A binder at this site on the [ribosomal protein uS5]-alanine N-acetyltransferase from Pseudomonadota had to suit two kinds of chemistry at once. Nonpolar leucines lay among aspartates, serines and an arginine, on a surface made mostly of strands and loops.

Target sequence: MSPIQITTPRLLLDIVSPENAHLLAAWDDQNRRHLAPWEPVRDLEWYAPESYTQRQQQALTQFAAGTALPLVLHDRLSGDIVGRCNYSNIVRGPFLACNLGYSLAAAWQGKGLMAEALKAANNYVFNELGLHRIMAAYMPANTRSARLLARLGFEREGLARSYLCIAGQWEDHVLTALINPGAGRV

Starting nanobody: QVQLQESGGGLVQAGGSLRLSCAASGRTLNIKGMGWFRQAPGKEREFVAAVFIRIGRTYNADSVKGRFTISRDNAKNTVSLQMNSLKPEDTAVYYCAAAQYDDDTGTVKEYWGQGTQVTVSS

Computed backbone of the complex, before any changes:
């Protein structure tokens, strides 16, 4: 069973266990095409069934170590996978920050579900993990992400030139961050 | 096509317990999940707990964690909600819900019961 459970009005967020990794493979197969313009190209081995199992084993290890929070979004009643939101590169000390990536199934777009999920997950990251800063980046052409991040209070910090290789090309990304609104210092 | 019938509601004193039951009947194949929601007067309906059939995992709202336990009956088409350490703010109409895959449309449909009143007196 997942070591974490975050609930929202319509969603349940957790880390999918290795024995259920096949559900993520099925989700990727159904959603790969509409997400491909915004994601790095992956080799065939990445999509192999055993690779999904290994990645979920690693996900649990990274969560236990406090270096990542790799959440999957489930519909609250059916349990169907709606999307993902991953907080990675958690570094503590004077940094107390991480990187956010997310993706949503095409069938679930336009319903405010990712905003609902990220609002709850950002709260968890700030209040339970004690982080101060969440960073997110998007391609300038990705207006959906731009609007979502702005709605959640992320503010632009700059433009990273040639930031990631997406769909075979090096793409600029807008850099944004969300600062923990809670009590200031220590 | 799926019919849901709640039972077990009633009046209980704060700190007490109740057990709600929900029986699914009719065309019950391909149920993906079952759960409980509640609605207090003047408030929106809110999630309480769910069980996902294929995963076999249960989920609880934060407000009821540690106090409420959802379980699936050995009869397969019944879910129960054990409610312990009840508080006046738990007073609401409790609705059973189910998500079922509809072969005809290829979509998941939600079904809801009539609701059962739970009243927690102080």
């Amino acid at each position: 069973m997942s070591p974490i459970q975050i609930t929202t009005p319509r969603l349940l967020l957790d880390i999918v266990s290795p024995e259920n990794a096949h559900l993520l493979a099925a989700w990727d197969d159904q959603n790969r095409r509409h997400l491909a313009p915004w994601e790095p190209v992956r080799d065939l081995e990445w999509y192999a069934p055993e690779s999904y199992t290994q990645r979920q084993q690693q996900a649990l290890t990274q969560f236990a170590a406090g270096t990542a929070l790799p959440l999957v979004l489930h519909d609250r009643l059916s349990g169907d996978i709606v999307g993902r939101c991953n907080y990675s590169n958690i570094v503590r000390g004077p940094f107390l920050a991480c990187n956010l990536g997310y993706s949503l199934a095409a069938a679930w777009q336009g319903k405010g579900l990712m905003a609902e999920a990220l609002k709850a997950a950002n709260n968890y990251v700030f209040n339970e993990l004690g982080l101060h800063r969440i960073m997110a980046a998007y391609m300038p052409a990705n207006t959906r992400s731009a609007r979502l991040l702005a709605r959640l209070g992320f503010e632009r910090e700059g433009l990273a030139r040639s930031y990631l290789c997406i769909a075979g090309q090096w793409e600029d990304h807008v850099l944004t961050a969300l600062i923990n609104p809670g009590a200031g210092r220590v | 096509q799926v019919q849901l019938q709640e039972s077990g509601g009633g009046l209980v004193q704060a700190g007490g317990s109740l057990r709600l039951s929900c029986a699914a009947s009719g065309r019950t194949l391909n149920i993906k999940g079952m759960g409980w929601f509640r609605q207090a007067p003047g408030k929106e309906r809110e999630f309480v707990a769910a069980v996902f059939i294929r995963i076999g995992r249960t989920y609880n709202a934060d407000s009821v964690k540690g106090r409420f336990t959802i379980s699936r009956d050995n009869a397969k088409n019944t879910v129960s909600l054990q409610m312990n350490s009840l508080k006046p703010e738990d007073t609401a109409v409790y609705y059973c819900a189910a998500a079922q895959y509809d072969d005809d449309t290829g979509t998941v449909k939600e079904y809801w019961g009539q609701g059962t009143q739970v009243t927690v007196s102080s």

Numbering runs sequentially along each chain, without an antibody scheme, and all edits were to the binder. Every structure and effect on binding described here came from computation rather than experiment. Each trial was built on and compared with the best design so far, the incumbent.

Trial 1 combined Y to F at position 59, in CDR2, with E to T at position 110, in CDR3. Y59 had touched target Q5 and L12 and hydrogen-bonded to target D14, while E110 lay against target L77, near the like-charged D75. The edits greatly weakened predicted binding, leaving no reliable pose. Losing the tyrosine hydroxyl may have mattered, but neither edit was isolated.

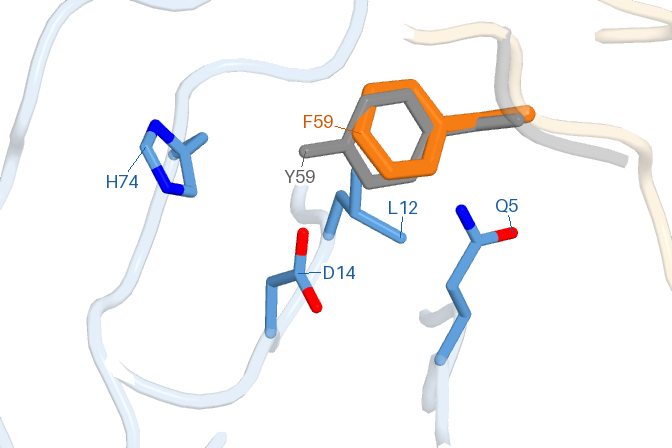
Y to F at position 59 near target Q5, L12 and D14, with the old side chain gray, the new one orange and target residues blue. Throughout, dashed lines are the polar contacts of just the one model drawn; the discussion ignores those that don't recur across predictions.

Trial 2 changed I to D at position 55 and R to G at position 57, both in CDR2. I55 had rested on target L23, and R57 had met target S2 and formed a salt bridge with target D14. Relative to the incumbent, this was a far poorer binder in the model and could not be confidently placed. Removing a positive charge and adding a negative one plausibly suited this acidic patch badly.

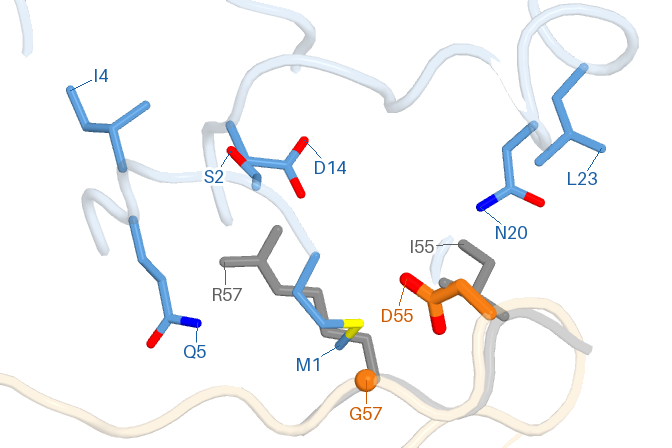
R to G at position 57 and I to D at position 55, overlaid on the earlier pose beside target S2, D14 and L23.

Trial 3 evaluated K to D at position 32, in CDR1, where lysine had touched target S78 and paired with target D80. The variant was predicted to bind much more weakly. No dependable pose emerged, probably because a salt bridge had given way to repulsion.

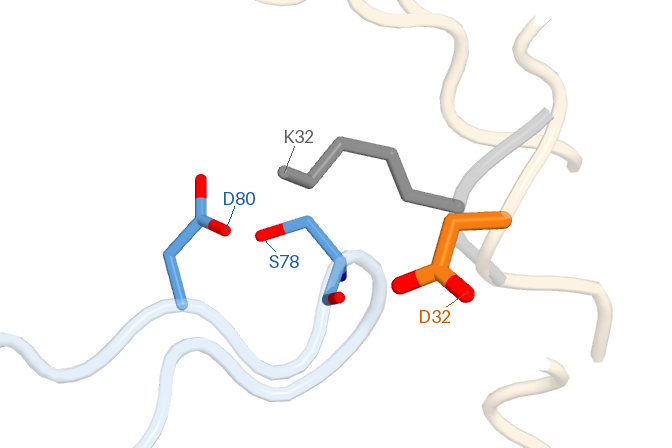
K to D at position 32, overlaid on the earlier pose beside target S78 and D80.

Trial 4 changed V to T at position 108, a CDR3 residue that had only grazed target S78 and D80. The edit improved predicted binding and was carried forward. Threonine also made little contact, but binder K32 settled against target D80, while binder F47 and Y59 lost their packing against target L12 and D14, respectively. A hydroxyl may have suited this polar edge, though the contacts gave no clear explanation.

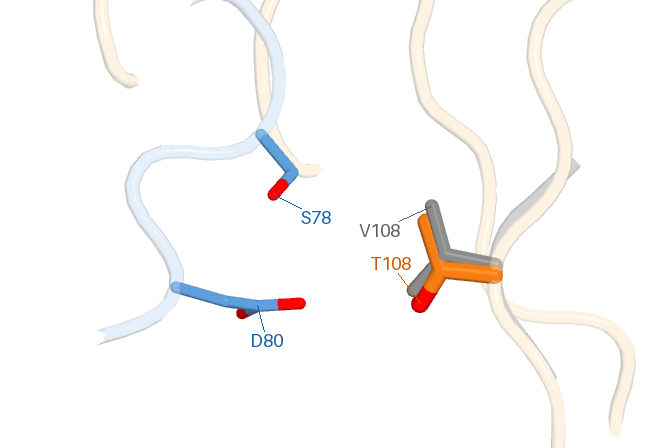
V to T at position 108 beside target S78 and D80.

Trial 5 changed A to L at position 97, in CDR3, where alanine had sat against target L77. This made a far poorer predicted binder than the incumbent, with no trustworthy pose. There was probably too little room for leucine.

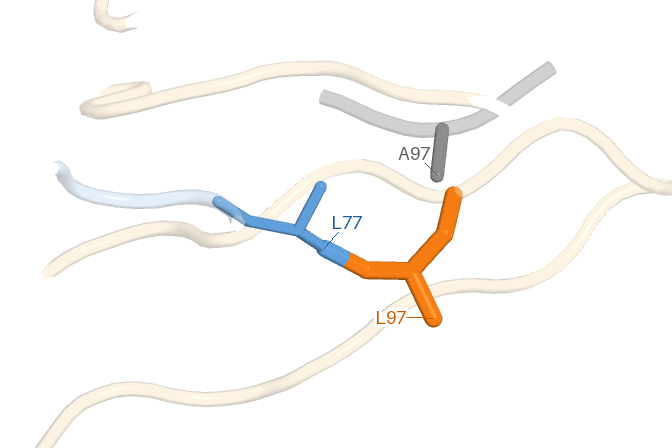
A to L at position 97 beside target L77.

Trial 6 evaluated Y to S at position 59, which in this incumbent touched target Q5 and L12. The variant was expected to bind about as strongly and was not adopted. Serine kept only the L12 contact, suggesting that the ring contributed little in this background.

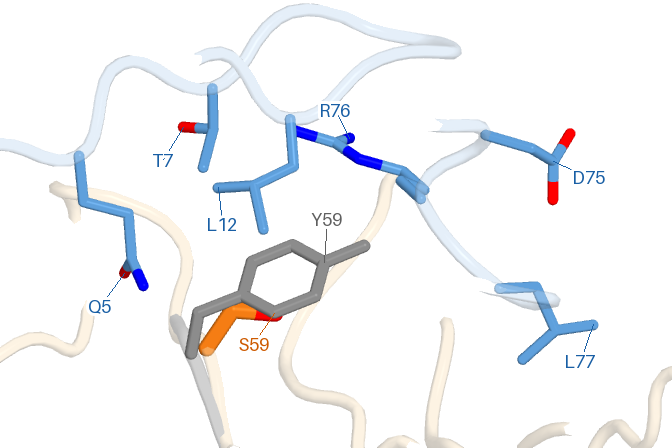
Y to S at position 59 near target Q5, T7 and L12.

Trial 7 changed F to H at position 52, in CDR2, where phenylalanine had spanned target L12, H74 and R76 through G79. The edit had essentially no effect on computed binding, and the incumbent stayed. Histidine lost target L12, H74 and L77 but hydrogen-bonded to the backbone of target R76, perhaps an even trade.

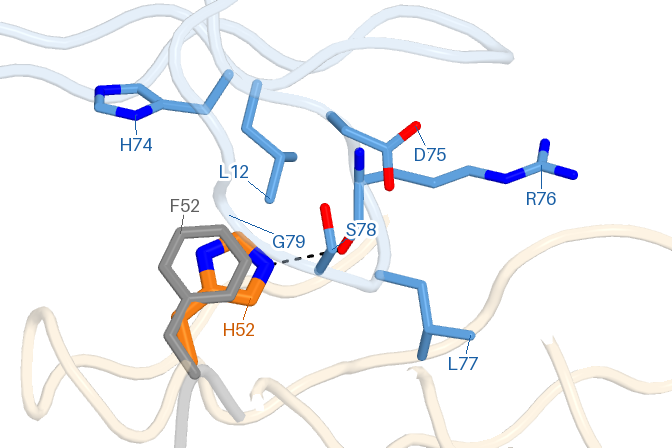
F to H at position 52 near target L12 and H74 through G79.

Trial 8 changed A to L at position 99, a CDR3 residue nestled against target L77 and S78. Relative to the incumbent, the modelled binder was far poorer. It had no convincing pose, and crowding was again the likely cause.

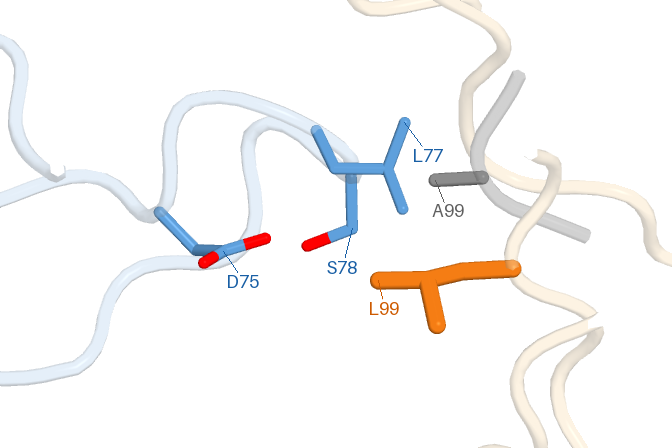
A to L at position 99 beside target D75, L77 and S78.

Trial 9 evaluated K to T at position 32 with F to V at position 52. The lysine had paired with target D80, and the phenylalanine had covered target L12, H74 and the adjoining loop. The variant was predicted to bind much more weakly, and its placement was uncertain. Loss of the salt bridge would fit trial 3, although the smaller valine could also have contributed.

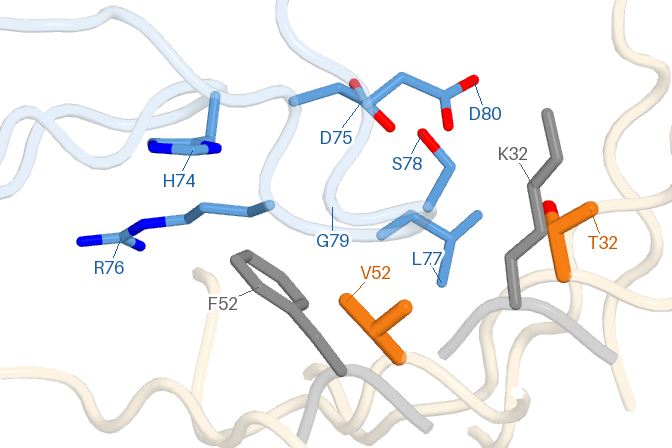
F to V at position 52 and K to T at position 32 beside target H74 through D80.

Trial 10 combined G to R at position 35, in CDR1, with I to L at position 55. The old residues had merely brushed target L77 and N20, respectively. The edits sharply weakened computed binding and left no reliable pose. A bulky arginine may have crowded target L77, but this trial could not separate the two edits.

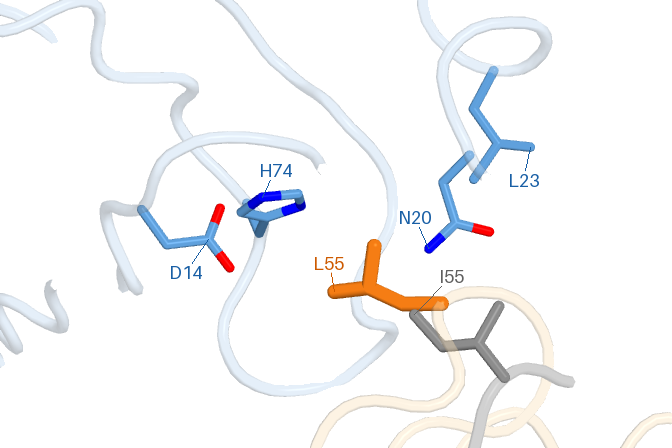
I to L at position 55 near target N20, L23 and H74.

Trial 11 changed R to L at position 54, in CDR2, and E to L at position 110. R54 had skimmed target L23, while E110, still near target D75 and L77, formed a salt bridge with target R76 in this incumbent. The result was a far poorer predicted binder that could not be placed with confidence. Burying leucine among charges and losing that bridge were possible causes, neither tested alone.

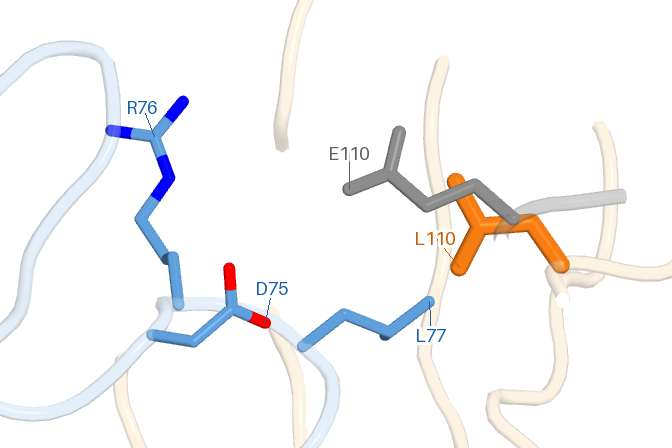
E to L at position 110 beside target D75, R76 and L77.

Trial 12 evaluated R to L at position 54, at the fringe of target L23, with A to G at position 99, which had contacted target L77 and S78. The variant was expected to bind more weakly than the incumbent. L54 only grazed target N20 and L23, and G99 scarcely reached target L77. The missing methyl group may have outweighed packing gained elsewhere, though L54 could have shared responsibility.

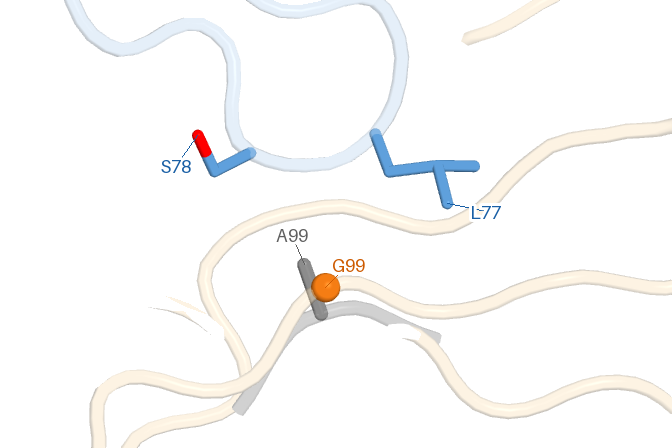
A to G at position 99 beside target L77 and S78.

Trial 13 combined F to I at position 52 with R to T at position 54. F52 had covered target L12, H74 and R76 through G79, while R54 had hardly reached target L23. The edits improved predicted binding, and both were kept. I52 retained target L12 and L77 through G79, and T54 made only glancing contacts. Binder F47 regained target L12, and new hydrogen bonds linked the backbone at position 55 to target N20 and binder R57 to target S2. CDR2 may have seated better, but neither edit could be credited alone.

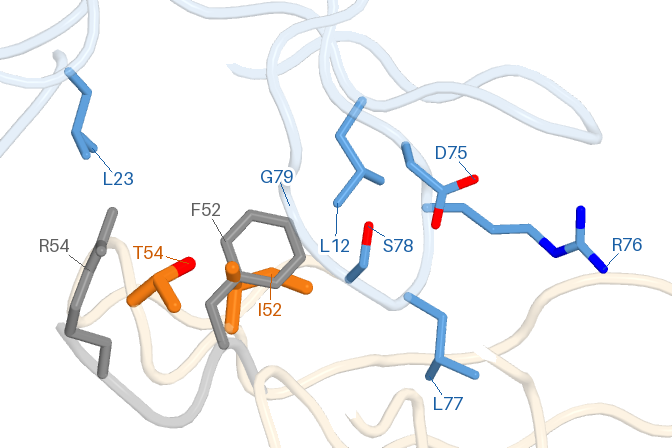
F to I at position 52 and R to T at position 54 near target L12, L23 and D75 through G79.

Trial 14 changed I to L at position 55, which had made a backbone hydrogen bond to target N20. This gave a better predicted binder, which became the incumbent. Leucine kept that bond and reached target H74, while binder R57 moved its hydrogen bond from target S2 to the backbone of target I15. Leucine's different branching probably fitted better, which also cast suspicion on the arginine in trial 10, albeit in another background.

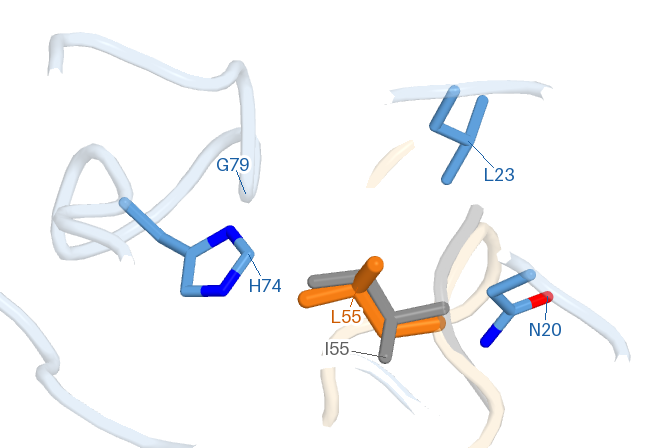
I to L at position 55 beside target N20, L23, H74 and G79.

Trial 15 evaluated L to M at position 55 with Y to L at position 59. L55 had engaged target N20 and H74, and Y59, lying against target Q5 and L12, was again hydrogen-bonded to target D14. The variant was computed to bind far more weakly. M55 touched target L12, H74 and G79 without the N20 bond, L59 touched target L12 and R76, and binder F47 and I52 both lost target L12. Losing the polar anchors may have let the interface slip.

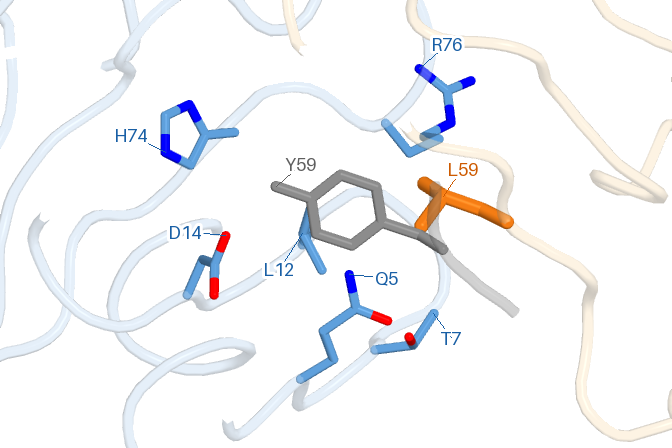
Y to L at position 59 near target Q5, L12, D14 and R76.

Trial 16 changed Y to N at position 59, replacing the same tyrosine against target Q5, L12 and D14. The edit greatly weakened predicted binding. Asparagine instead hydrogen-bonded to the side chain and backbone of target R76. Binder F37 lost that arginine, and binder F47 and I52 lost target L12. Since serine had been tolerated earlier, tyrosine seemed to matter chiefly when it engaged target D14.

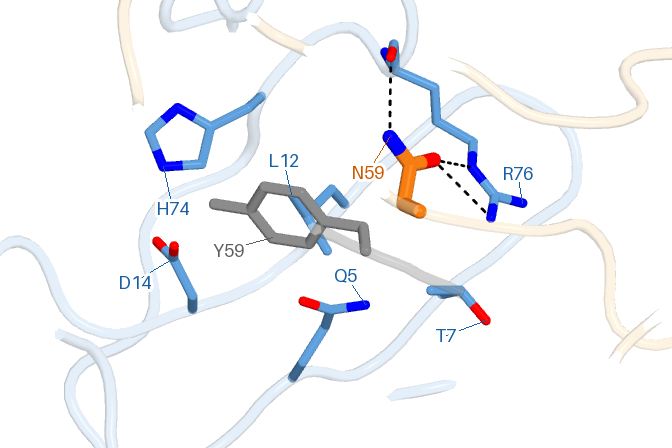
Y to N at position 59 near target Q5, L12, D14 and R76.

The best design was that of trial 14, carrying F to I at position 52, R to T at position 54, I to L at position 55 and V to T at position 108. Its interface was confidently modelled, and its predicted binding was far better than at the start.

Final sequence: QVQLQESGGGLVQAGGSLRLSCAASGRTLNIKGMGWFRQAPGKEREFVAAVIITLGRTYNADSVKGRFTISRDNAKNTVSLQMNSLKPEDTAVYYCAAAQYDDDTGTTKEYWGQGTQVTVSS

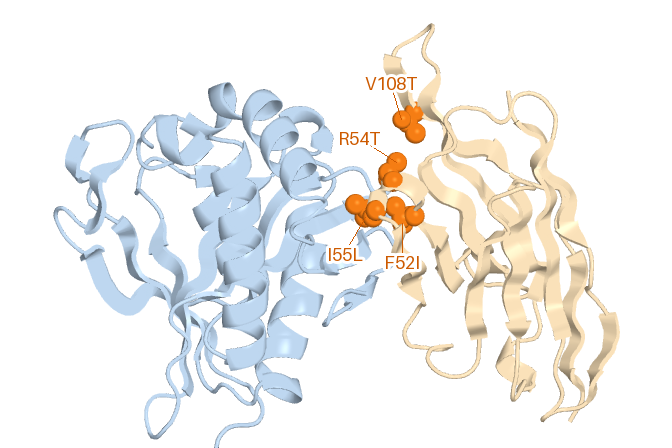
The final complex, with the target pale blue, the binder pale orange and side chains that differ from the start shown as orange spheres.

The predictions favored a binder that met target D80 and D14 with positive charges, K32 and R57, and added a hydrogen bond to D14 from Y59. Nonpolar binder residues supplied the packing: framework F37 and F47 against target R76, F47 and I52 against target L12, and L55 against target H74. Backbone hydrogen bonds tied binder positions 55, 58 and 60 to target N20, Q5 and T7. Alanine suited binder positions 97 and 99 beside target L77, and threonine suited the rim at 108 and, together with I52, at 54. The predictions disfavored an acid at position 32, added bulk near target L77, and replacement of Y59 while it engaged target D14. They also argued for keeping binder G35, R57 and E110, although these were only ever replaced in paired edits.